# Side-chain replacements in a nanobody designed against a Burkholderiaceae DnaA N-terminal domain-containing protein

The target is a DnaA N-terminal domain-containing protein from Burkholderiaceae.

Target sequence: MSNLQNPPALNSTSPLGFWDGAIGALSRELSPQQFKTWIQPLTLVSFEESDHSLTVGAPNRFKLDWIKKTFADRFQELASQYFGAPININFVLAVEGVAPRPNINPERGGP

Starting nanobody, numbered sequentially rather than by an antibody scheme: DVQLQASGGGSVQAGGSLRLSCVASQNIPSGSVMGWYRQVPGSQRERVALISGGITLYAGSVEGRFTISRDNAKNSIYLQMNNLKPEDSAVYYCRANTSRNYWGQGTQVTVSS

Here is the predicted structure of the unmutated complex.
Amino acid sequence: MSNLQNPPALNSTSPLGFWDGAIGALSRELSPQQFKTWIQPLTLVSFEESDHSLTVGAPNRFKLDWIKKTFADRFQELASQYFGAPININFVLAVEGVAPRPNINPERGGP
Amino acid sequence: DVQLQASGGGSVQAGGSLRLSCVASQNIPSGSVMGWYRQVPGSQRERVALISGGITLYAGSVEGRFTISRDNAKNSIYLQMNNLKPEDSAVYYCRANTSRNYWGQGTQVTVSS
């Protein structure tokens, strides 16, 4: 009898695995209108593995502020369940066509 | 009610390349997770590559050889597969996770040694 190990895709604790699961969970919890209005416009911006920090982007200030007030705890709960450990979730403004400013201290070399 | 159409499979010798395409029947929001999965008969479907926004994830067995990309204007994702190996032979399925999970019909990739 072969007891071959399942392919390890389910063992990956990755930011896209989390995001994929979170979309699924929220789509079941919210009405279609709420999901379309508040969740669908969100994007996964980045994940910094070194400090377990996940960054989620909202398309404008109004949605950003509302998501931080209304869904931040739920996102944190889902992330803690998925990763099995505390993870930092940051919500930022991610305006279409405007790249986030890099955190760089440019030298004042002139001209 | 999204339909996904996968194409680009075929037969190739080891070391060769193929490019898979998956076209969605309508716009998929950029925050949705799309990706490629593969399945060999008798095994579970395994995750190969995911994309959401500008962030990608690859299975370890394909990292460095495969590249997923997304063209929102064409409602499409692609999988560029380089340096193909016999163990890459499988049916490849595209998937979109929006408010529901949508799957394409699959495209066969066969890599001969």
């Amino acid at each position: 009898m072969s007891n071959l190990q399942n392919p390890p895709a389910l063992n990956s604790t990755s930011p896209l695995g989390f995001w994929d699961g979170a979309i699924g969970a929220l789509s079941r919890e919210l009405s279609p209108q709420q999901f379309k209005t508040w969740i669908q416009p969100l994007t996964l911006v980045s994940f910094e593995e070194s400090d377990h920090s996940l960054t989620v982007g909202a398309p404008n200030r109004f949605k950003l502020d509302w998501i931080k007030k209304t869904f931040a705890d739920r996102f944190q709960e889902l992330a803690s369940q998925y990763f099995g450990a505390p993870i930092n979730i940051n919500f930022v403004l991610a305006v279409e066509g405007v790249a986030p400013r890099p955190n760089i201290n440019p030298e004042r070399g002139g001209p | 009610d999204v339909q996904l159409q996968a194409s680009g499979g075929g037969s190739v010798q080891a070391g060769g390349s193929l490019r898979l395409s998956c076209v969605a029947s309508q716009n998929i929001p950029s925050g949705s997770v799309m990706g490629w999965y593969r399945q060999v008969p008798g095994s579970q479907r395994e995750r190969v590559a995911l994309i959401s926004g500008g962030i990608t994830l690859y299975a370890g067995s394909v990292e460095g050889r495969f590249t997923i990309s997304r063209d929102n204007a064409k409602n499409s994702i692609y999988l560029q597969m380089n340096n193909l190996k016999p163990e890459d032979s499988a049916v490849y399925y595209c998937r979109a996770n929006t408010s529901r999970n949508y799957w394409g019909q699959g495209t066969q990739v066969t890599v001969s040694s």

All structures and outcomes described here come from computation, and none reflects a measured affinity.

Step 1. The CDR1 replacement S32→N is computed to be unfavorable. It exchanges a small hydroxyl side chain for a larger polar amide. Neither the starting design nor the variant is placed reliably on the target, so no particular contact can be blamed. The starting design remains the incumbent.

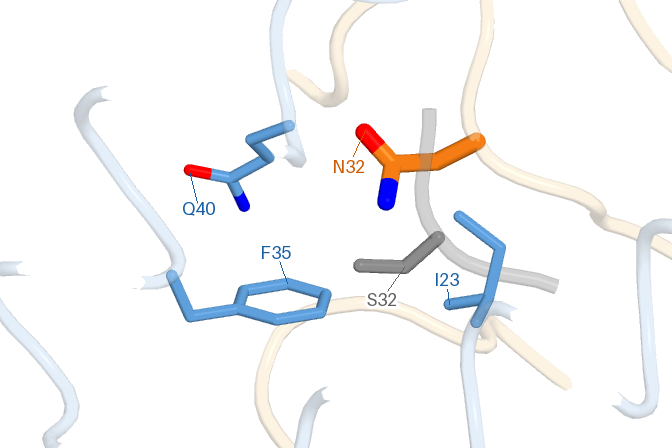
S32→N with target residues I23, F35 and Q40; in the close-ups, the old side chain is gray, the new one orange and the target's residues blue. These views use one predicted model apiece and draw its polar contacts as dashes; only those that persist from model to model count as bonds in the text.

Step 2. With S30→L/V33→A, both in CDR1, the modelled interface deteriorates. The pair adds hydrophobic bulk at one position and removes it at another. The binding mode stays uncertain and the two effects cannot be separated. Neither replacement is kept.

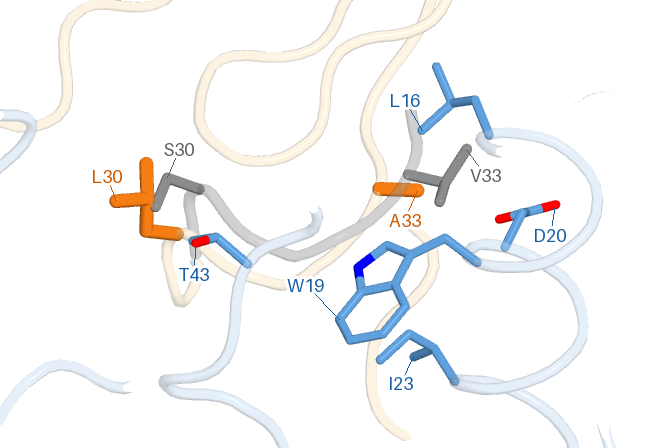
S30→L/V33→A with target residues L16, W19, D20, I23 and T43.

Step 3. V33→A/N97→S, which shortens one side chain in CDR1 and one in CDR3, is predicted to impair binding. Again there is no dependable pose to interpret. V33→A is common to this step and the last, but its partners could also account for the losses. The incumbent is unchanged.

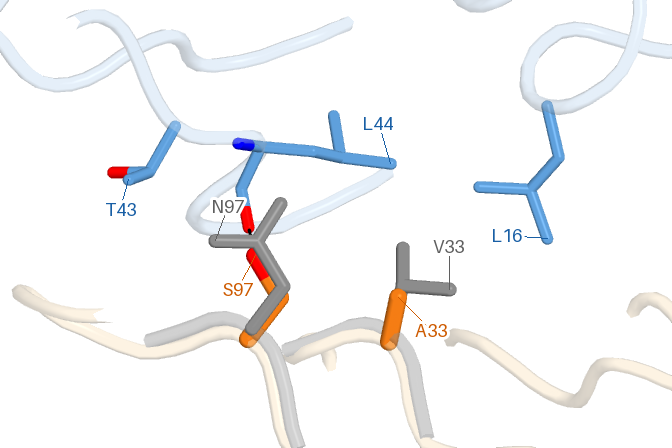
N97→S/V33→A with target residues L16, T43 and L44, the old binder laid onto the new pose.

Step 4. R95→N, at the base of CDR3, is computed to be unfavorable. A long, positively charged side chain becomes a short, neutral one. The loss of charge or reach may matter, although neither design is docked with enough certainty to show how. The binder retains R95.

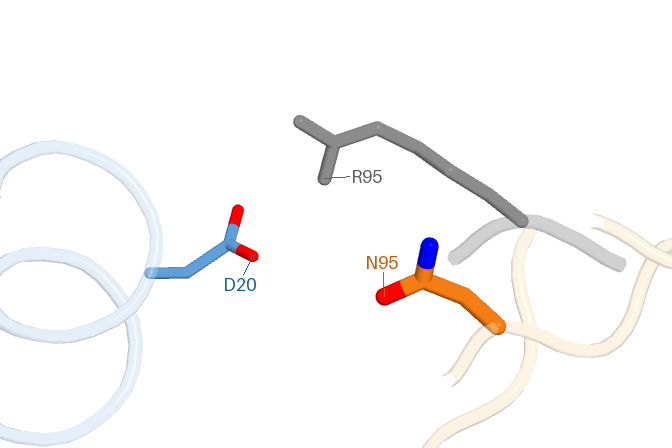
R95→N with target residue D20.

Step 5. On making I51→L in CDR2, the modelled interface improves. A credible pose now emerges, in which the binder's L51 only grazes L16 on a target helix. So marginal a contact does not explain the gain. Leucine and isoleucine differ only in branching, and the effect may be indirect, through the way CDR2 is supported. The variant becomes the incumbent.

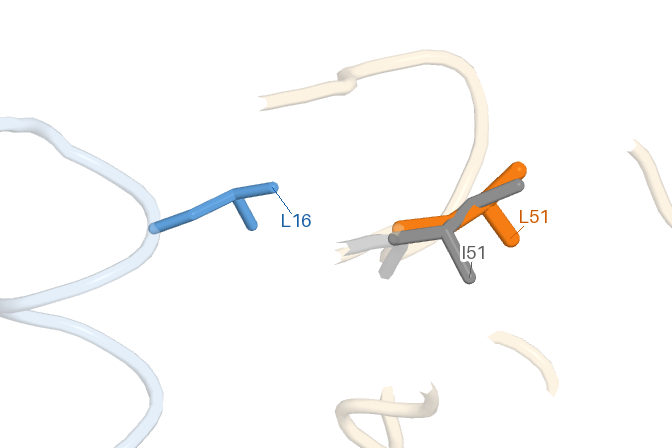
I51→L with target residue L16.

Step 6. S30→P/N97→Y, spanning CDR1 and CDR3, is predicted to impair binding severely. In the incumbent, S30 only brushes target T43 and E96. The binder's N97 is far more engaged: it hydrogen-bonds to both the side chain and the backbone of target D20 and rests against I23. The variant has no reliable pose. Loss of the asparagine's bonds is a plausible cause, but proline could also distort CDR1. Both replacements are discarded.

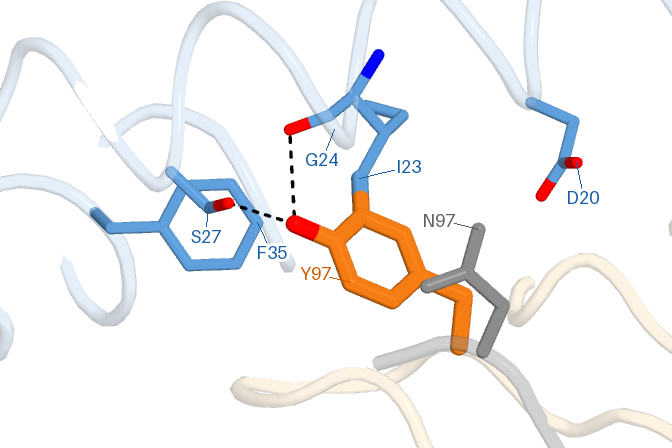
N97→Y with target residues D20, I23, G24, S27 and F35.

Step 7. The modelled interface deteriorates sharply with L50→Q in CDR2. The incumbent's L50 lies against target L16, whereas the glutamine variant can no longer be placed with confidence. Two leucines in contact shield each other from water, and a polar amide is probably a poor substitute against this nonpolar surface. L50 stays.

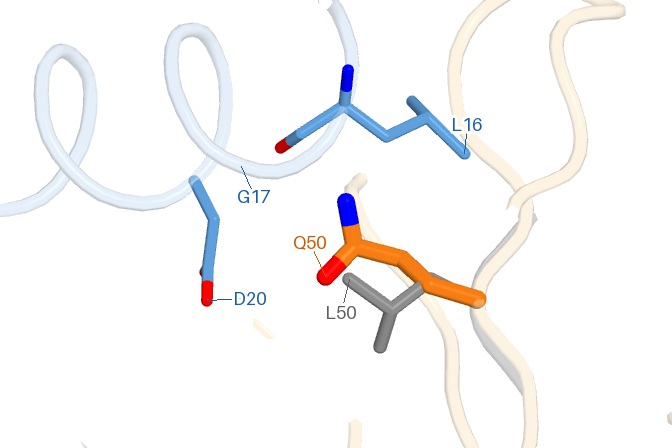
L50→Q with target residues L16, G17 and D20, the variant laid onto the earlier design's pose.

Step 8. N97→Y alone is computed to be strongly unfavorable. The incumbent's hydrogen bonds to target D20 and its packing on I23 give way to an uncertain binding mode. This replacement is therefore enough to produce a loss like that in step 6, and the effect of S30→P remains unknown. A compact amide can evidently bond close to the target helix, where a large aromatic ring probably cannot fit or reproduce the geometry. N97 is retained.

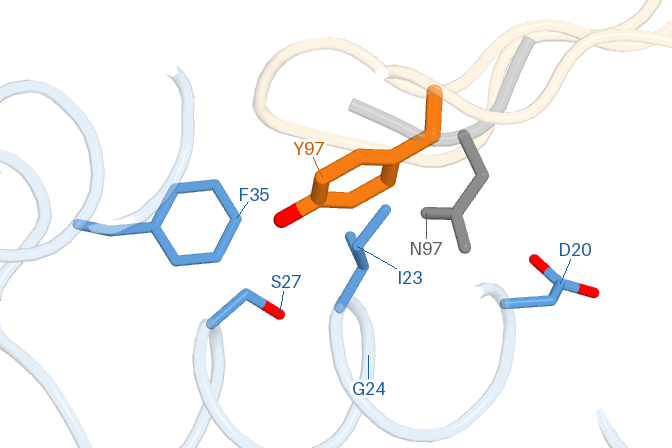
N97→Y with target residues D20, I23, G24, S27 and F35, the variant laid onto the earlier design's pose.

Step 9. S99→N in CDR3 is predicted to improve binding. Both serine and asparagine sit against target F35, so the contacts offer no clear explanation. Asparagine tolerates some backbone turns more readily than serine, and a better-suited loop conformation is one possibility. N99 joins L51 in the incumbent.

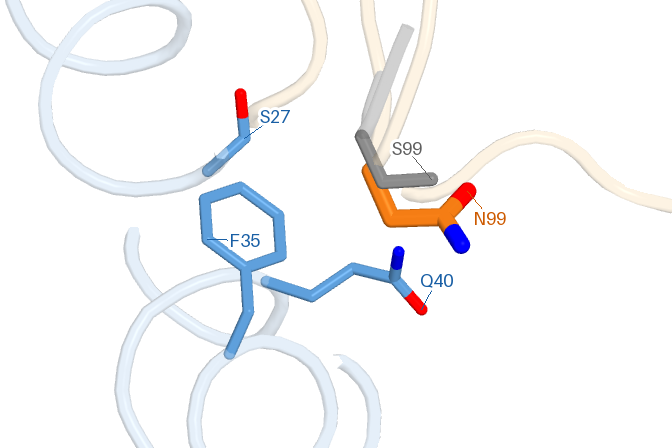
S99→N with target residues S27, F35 and Q40.

Step 10. With S32→M in CDR1, the modelled interface improves markedly. The binder's serine scarcely reaches target I23, while methionine packs against I23, F35 and Q40, all in helices. Its long, flexible, nonpolar side chain appears to fill a largely hydrophobic space, which the shorter polar asparagine of step 1 would be less able to do. The neighboring binder residue V33 loses its contact with target W19, but the net effect is still a large gain. M32 is carried forward.

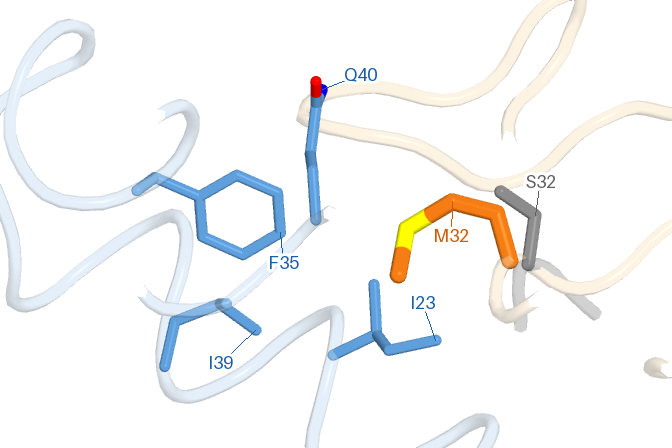
S32→M with target residues I23, F35, I39 and Q40.

Step 11. G31→S, also in CDR1, is computed to be strongly unfavorable. The binder's backbone hydrogen bond to target W19 survives, and the serine adds hydrogen bonds to the backbone of target Q40 and L42, as well as packing on T43. The contacts alone would thus suggest a gain. The loop may need a conformation that glycine adopts easily, or the new side chain may crowd a close approach to the target. The incumbent keeps G31.

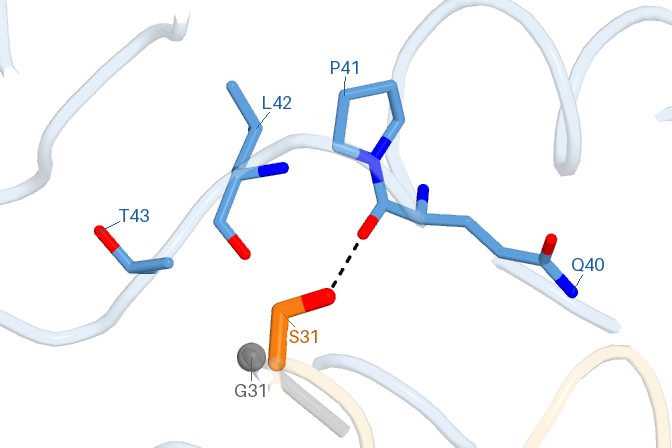
G31→S with target residues Q40, P41, L42 and T43.

Step 12. L57→R in CDR2 is predicted to impair binding. The binder's leucine contacts target S14 and L16, and the arginine contacts P15 and L16. Binder V33 also regains its packing on target W19. Arginine forms no salt bridge here, so it may bring bulk and charge to a mostly nonpolar patch without compensation. The replacement is not adopted.

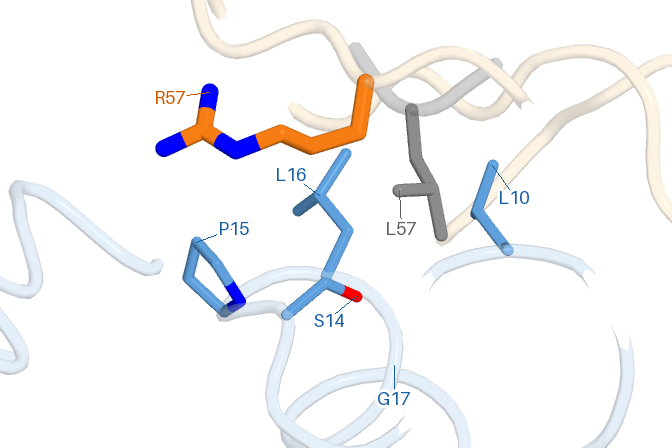
L57→R with target residues L10, S14, P15, L16 and G17.

Step 13. L57→N/N99→G, in CDR2 and CDR3, is computed to be favorable. The binder's N57 keeps the contact with target L16 but gives up S14. At position 99, side-chain packing on target F35 is exchanged for a hydrogen bond from the glycine backbone to target S27. The pose shifts, and the backbone of binder T98 gains a hydrogen bond to target Q40. Glycine may let CDR3 settle into this arrangement, but the step cannot divide the credit between the replacements. Both enter the incumbent.

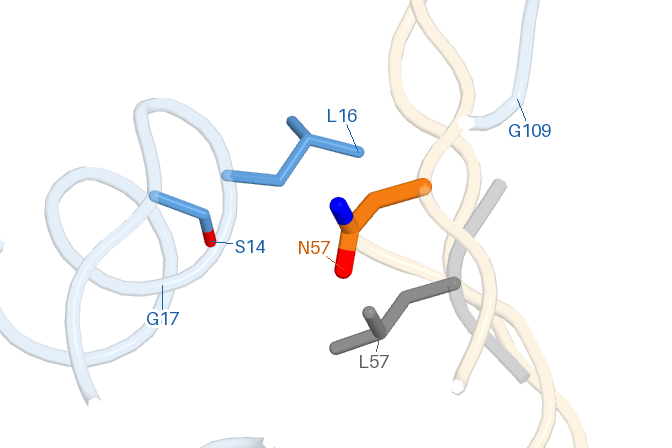
L57→N with target residues S14, L16, G17 and G109.

Step 14. V33→S in CDR1 makes the modelled interface deteriorate sharply. In the incumbent, V33 packs against target D20, and with serine there is no trustworthy pose. Although a hydroxyl might seem a good partner for aspartate, this position appears to need valine's nonpolar bulk. The two earlier variants containing V33→A are consistent with that reading, though neither isolates it. V33 stays.

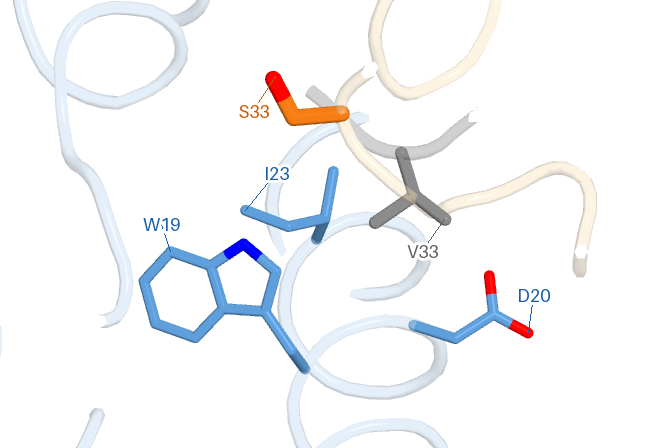
V33→S with target residues W19, D20 and I23.

Step 15. G99→S, which restores the starting residue in CDR3, is predicted to impair binding severely. The pose shifts, the serine rests on target F35, and both backbone hydrogen bonds, from binder G99 to target S27 and from binder T98 to target Q40, disappear. Binder V33 gains packing on target W19 and binder N57 gains a hydrogen bond to target S14, but these do not compensate. Because N57 is present in both designs, the comparison ties the CDR3 bonding pattern to glycine. The separate value of L57→N remains unresolved. G99 is retained.

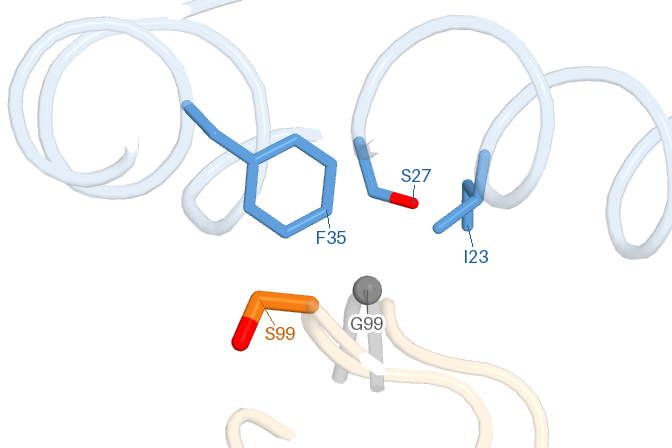
G99→S with target residues I23, S27 and F35.

Step 16. I55→V in CDR2 is computed to be essentially neutral. The binder's isoleucine spans target L16 and the strand residue L44, while the shorter valine, in a shifted pose, contacts only L16. The reach to L44 therefore seems dispensable when a nonpolar contact with L16 remains. With no clear gain, the incumbent keeps I55.

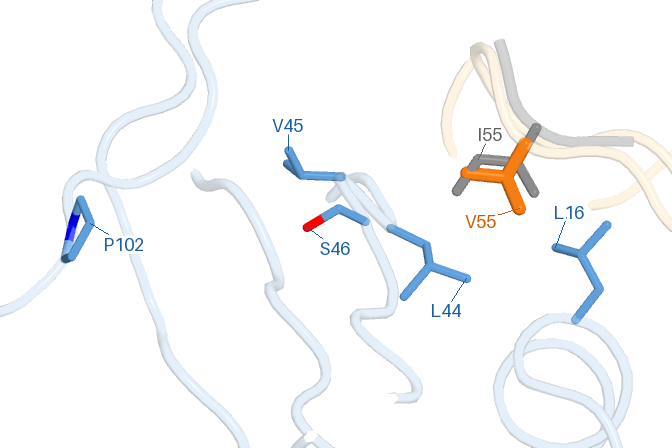
I55→V with target residues L16, L44, V45, S46 and P102.

Step 17. L51→V in CDR2 leaves predicted binding about the same. The pose shifts, but either side chain makes only a glancing contact with target L16. Valine branches next to the backbone, as the original isoleucine does, so its tolerance here argues against a simple branching explanation for step 5. L51 remains in the incumbent.

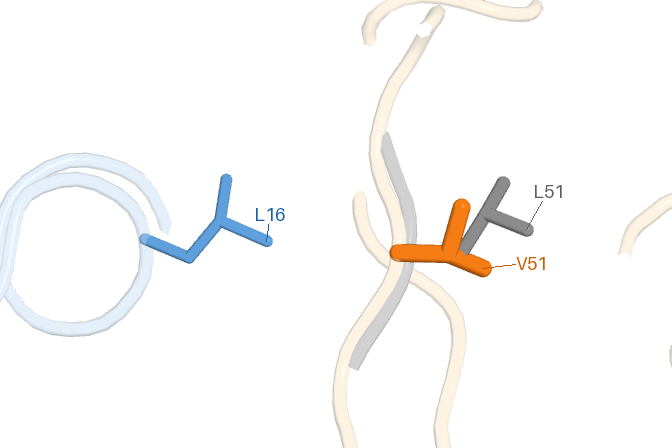
L51→V with target residue L16.

Step 18. With P29→R in CDR1, the modelled interface deteriorates substantially. The binder's proline packs on target Q40. Arginine loses that contact as the pose shifts, and it only skims target E96, forming no salt bridge despite the opposite charges. Proline probably contributes both a compact packing surface and a restraint on the loop. The replacement is rejected.

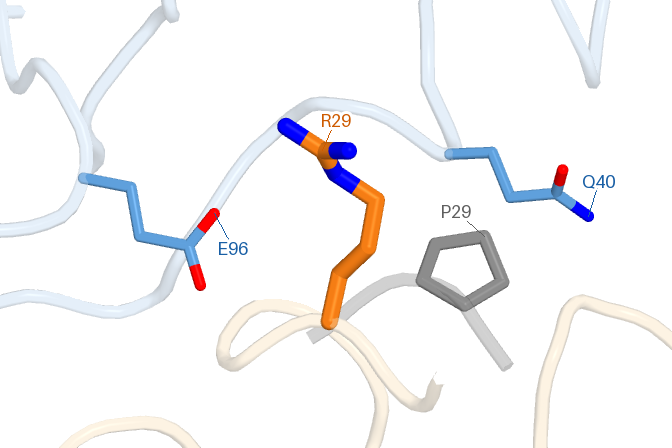
P29→R with target residues Q40 and E96.

The best design overall is the incumbent from step 13, which differs from the start by S32→M/I51→L/L57→N/S99→G. It is predicted to bind far better than the starting nanobody, and its modelled interface is confident.

Final sequence: DVQLQASGGGSVQAGGSLRLSCVASQNIPSGMVMGWYRQVPGSQRERVALLSGGITNYAGSVEGRFTISRDNAKNSIYLQMNNLKPEDSAVYYCRANTGRNYWGQGTQVTVSS

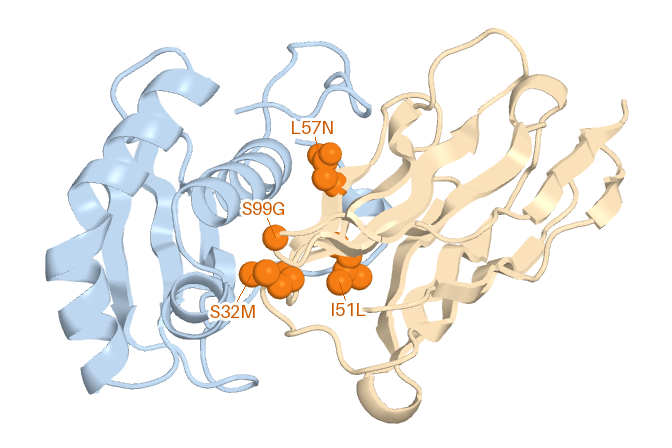
The whole final complex, with the target in pale blue, the binder in pale orange and the side chains that differ from the start as orange spheres.

For this target, the predictions favor a binder that covers the helical surface around L16, W19, D20 and I23 and extends to S27 and Q40. Target L16 is met by binder L50, I55 and N57. Position 50 favors a hydrophobic side chain, position 55 accepts isoleucine or valine, and position 57 accommodates asparagine. The adjacent position 51 accepts leucine or valine. Target D20 is held by a salt bridge from binder R95, hydrogen bonds from N97 and packing from V33, which call for a positive charge, a compact amide and a small branched hydrophobe, respectively. A long nonpolar side chain is favored at binder position 32, where methionine packs on target I23 and Q40 in the final pose.

The predictions also favor particular loop residues in the binder: P29 against target Q40, G31 with its backbone bonded to target W19, and G99, which bonds to target S27 and appears to let T98 reach target Q40. They disfavor serine in place of either glycine, polar replacements for V33 or L50, a bulky aromatic at 97, loss of the arginine at 95, and arginine at 29 or 57, where it finds no salt bridge. Added contacts are not enough by themselves, and the favored designs pair nonpolar packing with loops that can bring their backbones close to the target.